The target was a Zn-ribbon-containing, possibly RNA-binding protein from Bacteroidota, or perhaps one domain of it.

Target sequence: MKKEHTARRADTYTLKEAISELLNAYKLRGKFNETYLVASWSRIMGTAIANRTGRIYISNRKLFVQITSAPLKNELAMSKSKIIEILNREAREDVLDDVIFI

Starting nanobody, numbered sequentially along the chain: QVQLQESGGGLVQAGGSLRLSCTTSGLTSNIKVLSWFRQAPGEEREFVGAILRADDGTDYADSVKGRFTISRDNAKNTFYLQMNSLKTEDTAVYYCAASTLLFPKPEEEYAYWGQGTQVTVSS

Computed backbone of the complex, before any changes:
Amino acid sequence: MKKEHTARRADTYTLKEAISELLNAYKLRGKFNETYLVASWSRIMGTAIANRTGRIYISNRKLFVQITSAPLKNELAMSKSKIIEILNREAREDVLDDVIFI
Amino acid sequence: QVQLQESGGGLVQAGGSLRLSCTTSGLTSNIKVLSWFRQAPGEEREFVGAILRADDGTDYADSVKGRFTISRDNAKNTFYLQMNSLKTEDTAVYYCAASTLLFPKPEEEYAYWGQGTQVTVSS
């Protein structure tokens, strides 16, 4: 049996370290998922849409996507809720609150 | 009701060309994507290519890119798969399909399907 670590009574240092590690893990996990979504846009949406895509980035839990075809932009805007659902599913967590087509 | 019917399948020599047609009826404005799939014997159905109704943007599977072209004739309610430089590996039943979603990737996102047309490429 592997011996489990027992918390020491130097609680001040251990608690601060634990909170720091939790915040770092949360920040790293969030950043990884954003990078994953940007890199995955072409795979998820297909080449026809990706070829009409300019700038793409995430800010404040919103995905901003420049679409260079006005008719396509309108169709994507009308499908926003489904797109958010699919993108969050691909990230395996609730990363996005909104998608903005510019 | 949305209905799709393929035609133009047949036997062709390797290196040859063939054009498939998909005649559509009842196509409503909420149909966003028209696509071709194929299924070889003993294989899963695979994506071949798609055309977006909004701006005629196209997407193709890597295995057919450069050899196959999708186009539309709205006056005839028909879209086409032009297949050039055919290989024996292209032998399959070809299906046309339509979706109300802009994600043409998995076949389960397609609500409307044709019956299929056989394409056989002999060496």

All structures and binding effects here were predicted from computed interfaces, not measured.

The first candidate carried Asp55→Asn in the binder's CDR2 loop, where the aspartate made a salt bridge with target Arg52 and a hydrogen bond to target Ser69. When this edit was introduced into the starting design, predicted binding was weakened, so Asp55 stayed. The variant could not be placed reliably on the target. Asparagine is similar in size but uncharged, which suggested that the charge mattered.

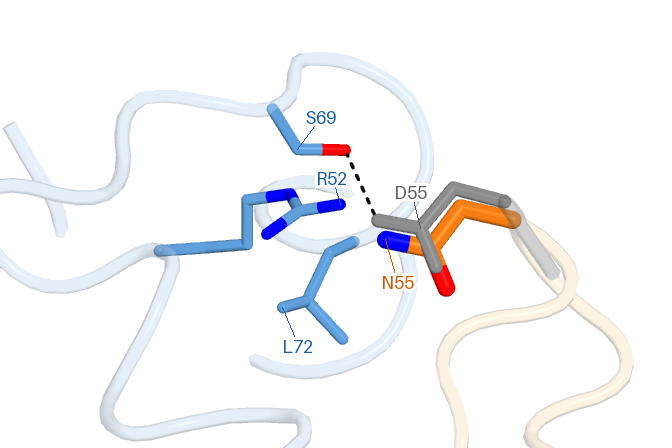
Asp55→Asn, with the old side chain in gray, the new one in orange, and target Arg52, Ser69 and Leu72 in blue. Each close-up shows one of several predicted models, with close polar atoms joined by dashes; the description keeps to bonds found in a majority of the models.

Asp59→Gln changed a CDR2 residue that lay against target Thr47 and hydrogen-bonded to its side chain and backbone. As far as predicted binding went, the edit was beneficial, and it was carried forward. Glutamine touched target Gly46 and Ala48 and bonded to the backbone of Thr47 and Ala48, probably helped by its longer reach.

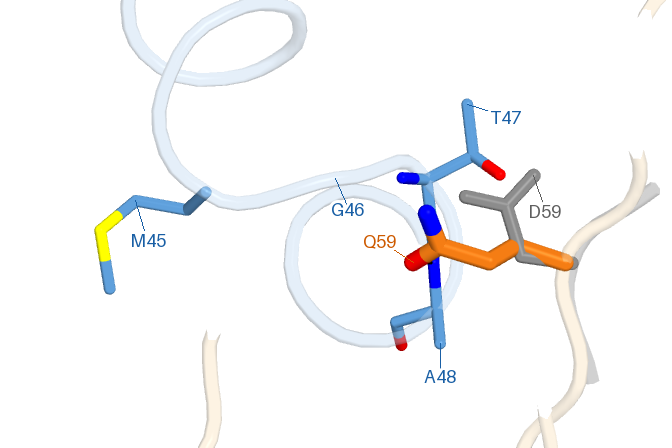
Asp59→Gln beside target Met45, Gly46, Thr47 and Ala48.

Gly57→Glu added a side chain where CDR2 only grazed target Ala48 and Arg52. Placed in the best design so far, it shifted predicted binding sharply for the worse and was dropped. No trustworthy arrangement of the complex emerged. Glutamate might have paired with the arginine, but perhaps there was too little room.

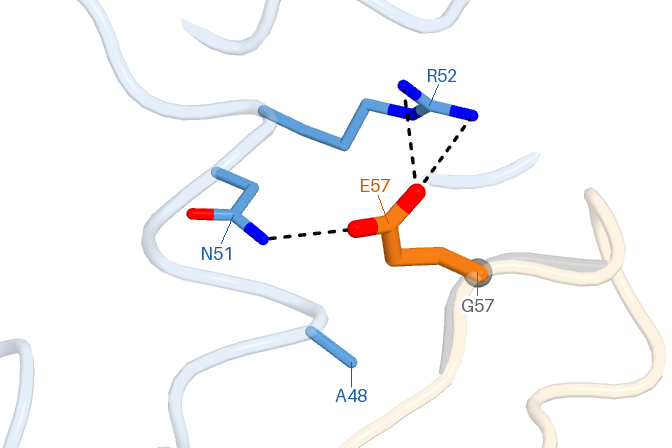
Gly57→Glu near target Ala48, Asn51 and Arg52.

Pro106→Arg altered a CDR3 residue with no consistent target contact. Predicted binding went up, and the edit was kept. Arginine made no lasting contact either, although binder Phe103 now reached target Ile49. Removing the rigid proline may have let the loop settle differently, but direct contacts did not explain the gain.

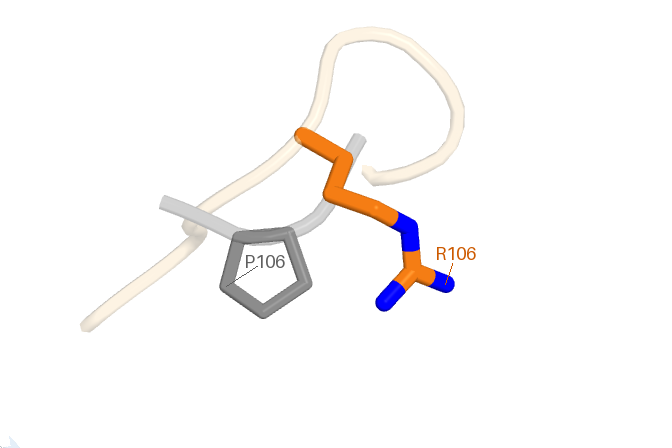
Pro106→Arg, with no target residue close enough to be drawn.

Gly57→Ser returned to the glycine that brushed target Ala48 and Arg52. With this edit, the binder's engagement was predicted to be roughly preserved, and glycine was retained. Serine rested against Ala48 and hydrogen-bonded to Arg52. A small side chain apparently fitted, though its added contacts brought no clear benefit.

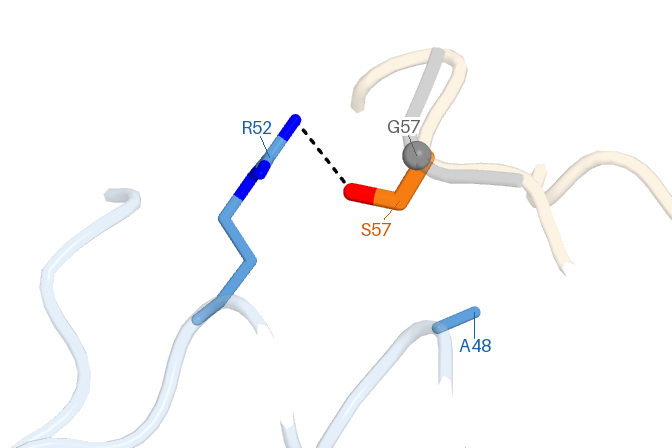
Gly57→Ser beside target Ala48 and Arg52.

Gln59→Leu replaced the glutamine, which by then lay along target Gly46, Thr47 and Ala48 and bonded to the Ala48 backbone. The computed effect was strongly unfavorable for binding, and the edit was discarded. The complex had no dependable geometry. Leucine's side chain cannot form hydrogen bonds, so it probably suited this exposed backbone poorly.

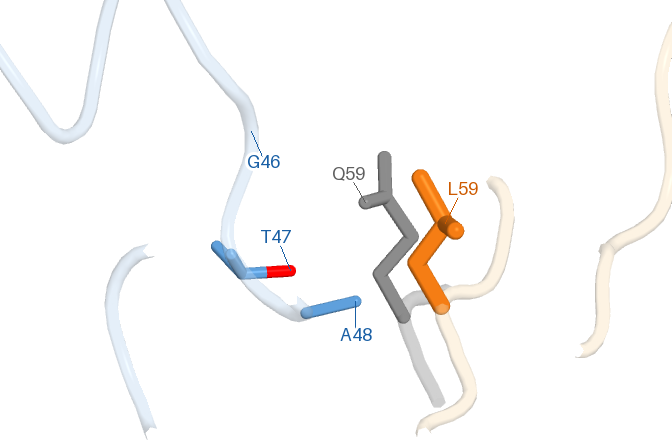
Gln59→Leu beside target Gly46, Thr47 and Ala48.

Leu102→Glu/Phe103→His changed neighboring CDR3 residues. The leucine touched target Leu72, Glu75 and Leu76, and the phenylalanine touched target Met45, Ile49, Ile83 and Ile86. When the pair entered the best design so far, predicted binding was greatly weakened, and neither edit was kept. No convincing placement was found. Polar groups likely suited this largely hydrophobic surface badly, and glutamate may have repelled target Glu75, but the two edits' effects could not be separated.

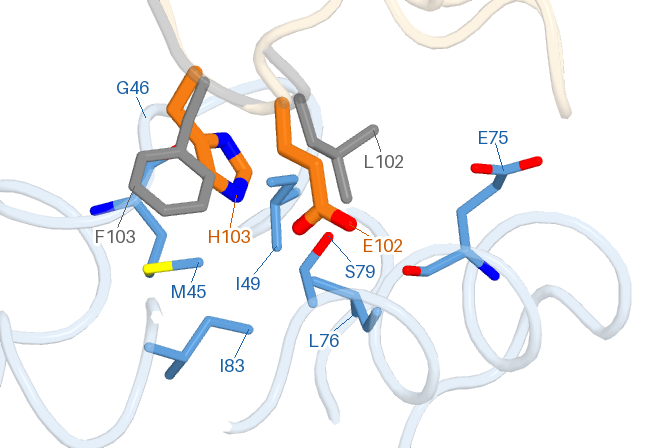
Leu102→Glu/Phe103→His laid onto the earlier design's pose, among target residues including Met45, Ile49, Glu75, Leu76 and Ile83.

Lys32→Tyr replaced a CDR1 lysine that leaned against target Glu75 and formed a salt bridge with it. For predicted binding, the edit was highly detrimental, so Lys32 remained. The variant's position on the target was uncertain. Losing the charge pair was a plausible cause, and the bulky ring may have contributed.

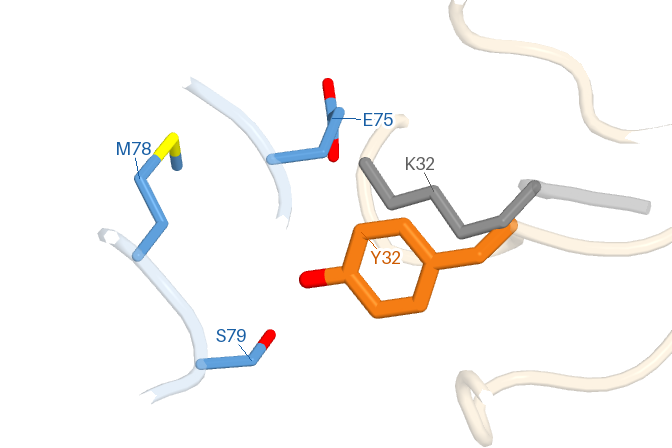
Lys32→Tyr near target Glu75, Met78 and Ser79.

Gln59→Trp replaced the glutamine that lined target Gly46 through Ala48 and bonded to the backbone there. The edit moved modelled binding steeply downward and was set aside. No reliable complex was obtained. The large, rigid ring probably could not reproduce the fit of a slim, flexible amide.

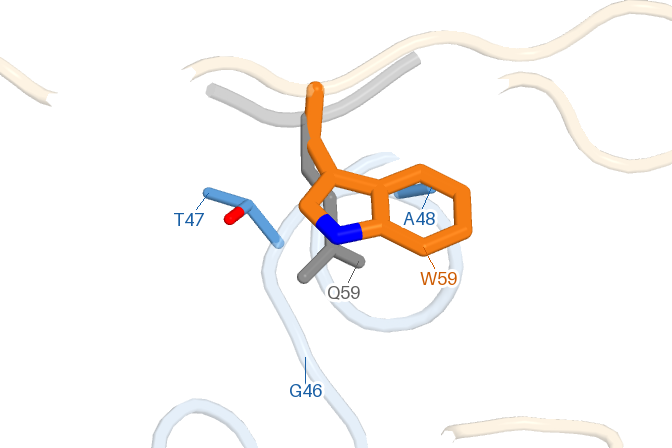
Gln59→Trp beside target Gly46, Thr47 and Ala48.

Ala54→Val/Gln59→Asp enlarged a CDR2 alanine touching target Pro71 and reverted the glutamine lying along target Gly46 through Ala48. Predicted binding went down, and both edits were dropped. Valine reached target Pro71, Leu72 and Glu75, while aspartate engaged only target Thr47. Losing glutamine's contacts may have been responsible, but this candidate could not reveal valine's own effect.

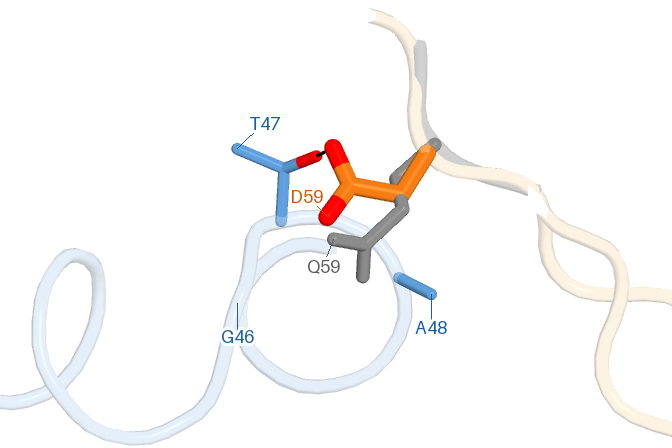
The Gln59→Asp edit of the pair, beside target Gly46, Thr47 and Ala48.

Phe103→Gly removed the CDR3 ring nestled among target Met45, Ile49, Ile83 and Ile86. The binder's engagement was predicted to be impaired, so Phe103 stayed. Glycine only skimmed target Ile44, Met45 and Ile49. Binder Leu52 gained contact with target Leu72 as binder Leu102 lost it, and binder Lys105 lost a hydrogen bond to the target's Arg43 backbone. Leaving the hydrophobic patch unfilled was the likely cost.

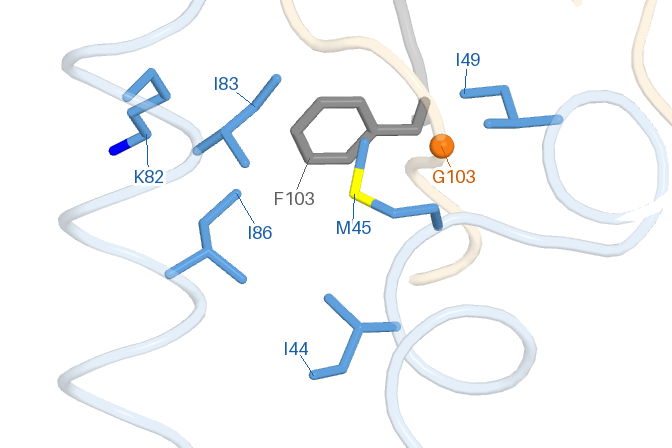
Phe103→Gly among target Ile44, Met45, Ile49, Lys82, Ile83 and Ile86.

Gly57→Leu/Leu102→Ile changed the CDR2 glycine near target Ala48 and Arg52 and the CDR3 leucine against target Leu72, Glu75 and Leu76. The predicted effect was very unfavorable for binding, and the pair was discarded. How this variant sat remained unresolved. Crowding at position 57 would fit the glutamate result, though either edit could have contributed.

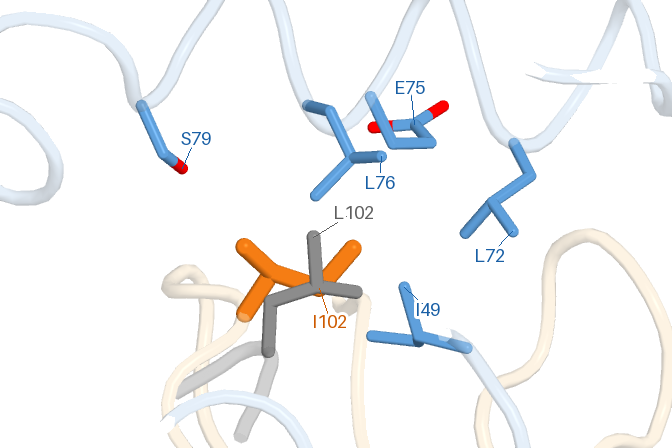
The Leu102→Ile edit of the pair, near target Ile49, Leu72, Glu75, Leu76 and Ser79.

Gln59→Asp alone replaced the glutamine spanning target Gly46 through Ala48. When it was introduced, predicted binding weakened, and glutamine was retained. Aspartate touched and hydrogen-bonded only to target Thr47, apparently too short to do more. This reversion could therefore account for the earlier loss with Ala54→Val/Gln59→Asp.

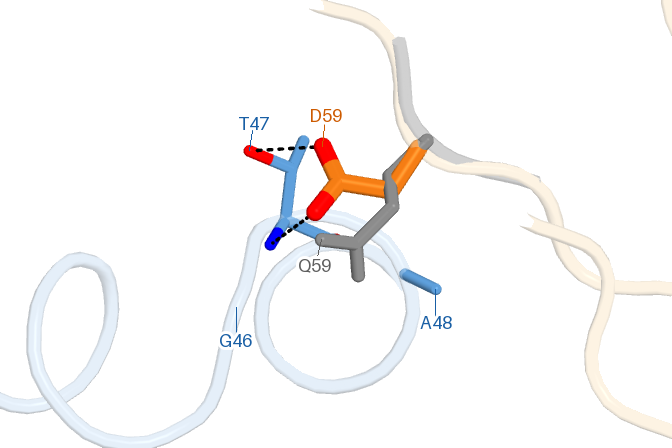
Gln59→Asp beside target Gly46, Thr47 and Ala48.

Leu102→Ile alone reshaped the side chain touching target Leu72, Glu75 and Leu76. As far as predicted binding went, it was about neutral and was not adopted. Isoleucine kept the same partners, probably because it is similarly hydrophobic, although binder Phe103 lost touch with target Ile49. This pointed to Gly57→Leu as the main problem in Gly57→Leu/Leu102→Ile.

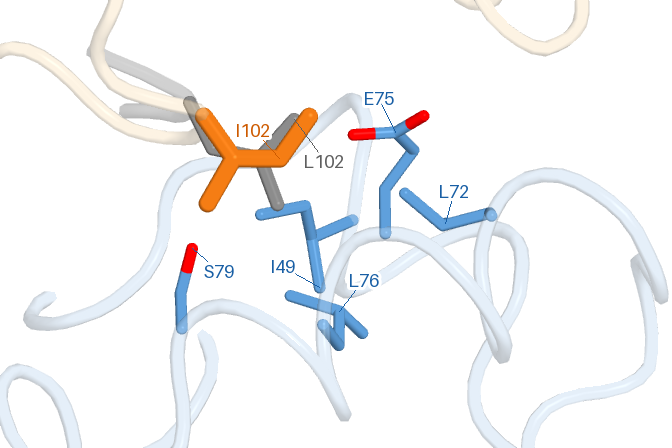
Leu102→Ile near target Ile49, Leu72, Glu75, Leu76 and Ser79.

Phe103→Ser exchanged the ring contacting target Met45, Ile49, Ile83 and Ile86 for a small polar group. It shifted computed binding unfavorably and was dropped. Serine scarcely reached target Ile44 and Ile86, and contact with target Leu72 again passed from binder Leu102 to Leu52. As with glycine, missing hydrophobic bulk seemed responsible.

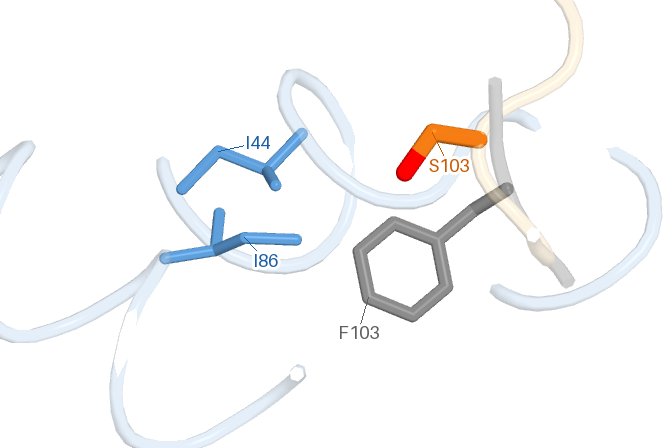
Phe103→Ser near target Ile44 and Ile86, with the old binder laid onto the new pose.

Lys105→Glu/Glu107→Leu edited CDR3, where the lysine hydrogen-bonded to the backbone of target Arg43 and Ile44 and the glutamate had no regular target partner. Predicted binding went up, and both edits were carried forward. Glu105 formed salt bridges with target Lys82 and Arg89, while Leu107 made no consistent contact. Binder Thr58 gained backbone hydrogen bonds to target Thr47 and Ala48, and Phe103 reached target Leu76. Meanwhile, binder Gln59 lost its bond to target Ala48, and Leu102 left target Leu72. The new charge pairs were a plausible explanation, but neither edit was tested alone.

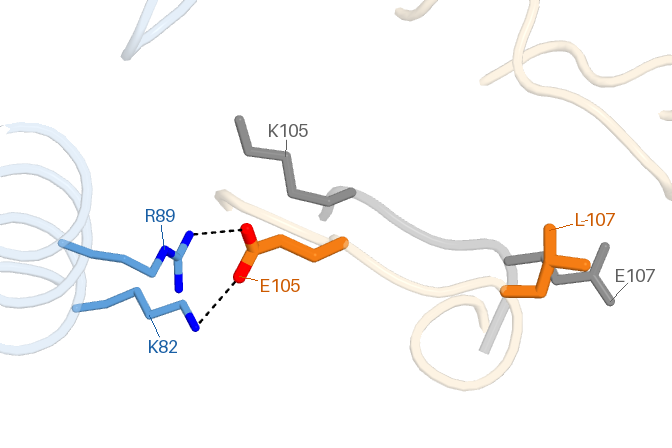
Lys105→Glu/Glu107→Leu with target Lys82 and Arg89, the old binder laid onto the new pose.

Leu52→Ala shortened a CDR2 side chain resting on target Ala48. With this edit, the binder's engagement was predicted to be severely impaired, so Leu52 stayed. The variant found no well-defined place on the target. The Ala48 contact alone hardly explained so large a loss, so the leucine may also have supported the loop's shape.

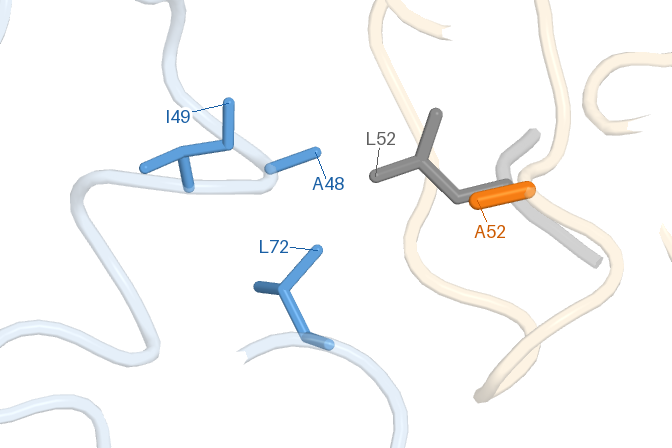
Leu52→Ala near target Ala48, Ile49 and Leu72.

The best design overall carried Asp59→Gln/Lys105→Glu/Pro106→Arg/Glu107→Leu. It was predicted to bind far better than the starting nanobody, with moderate confidence in its modelled interface.

Final sequence: QVQLQESGGGLVQAGGSLRLSCTTSGLTSNIKVLSWFRQAPGEEREFVGAILRADDGTQYADSVKGRFTISRDNAKNTFYLQMNSLKTEDTAVYYCAASTLLFPERLEEYAYWGQGTQVTVSS

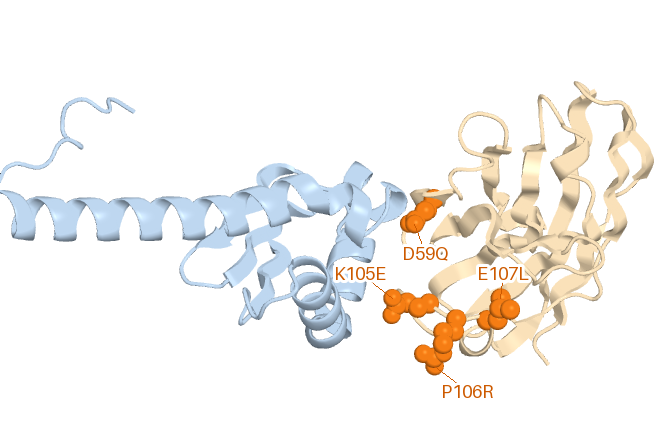
The whole final complex, with the target in pale blue, the binder in pale orange, and side chains that differ from the start as orange spheres.

The predictions favored a binder that covered the target's hydrophobic helical surface with a large nonpolar side chain like phenylalanine at 103, leucine or isoleucine at 102, and leucine rather than alanine at 52. Around that core they favored complementary charges: binder Lys32 against target Glu75, binder Asp55 against target Arg52, and probably binder Glu105, tested only alongside Leu107, against target Lys82 and Arg89. Glutamine was the best residue tried at binder position 59, although in the final model the backbone of neighboring Thr58 made the hydrogen bonds to target Thr47 and Ala48. Arginine was preferred to proline at 106, apparently for indirect reasons. The predictions argued against removing the binder's charges at 32 or 55, putting side chains much larger than serine at 57, placing bulky hydrophobic residues at 59, shrinking 103, or making 102 and 103 polar together.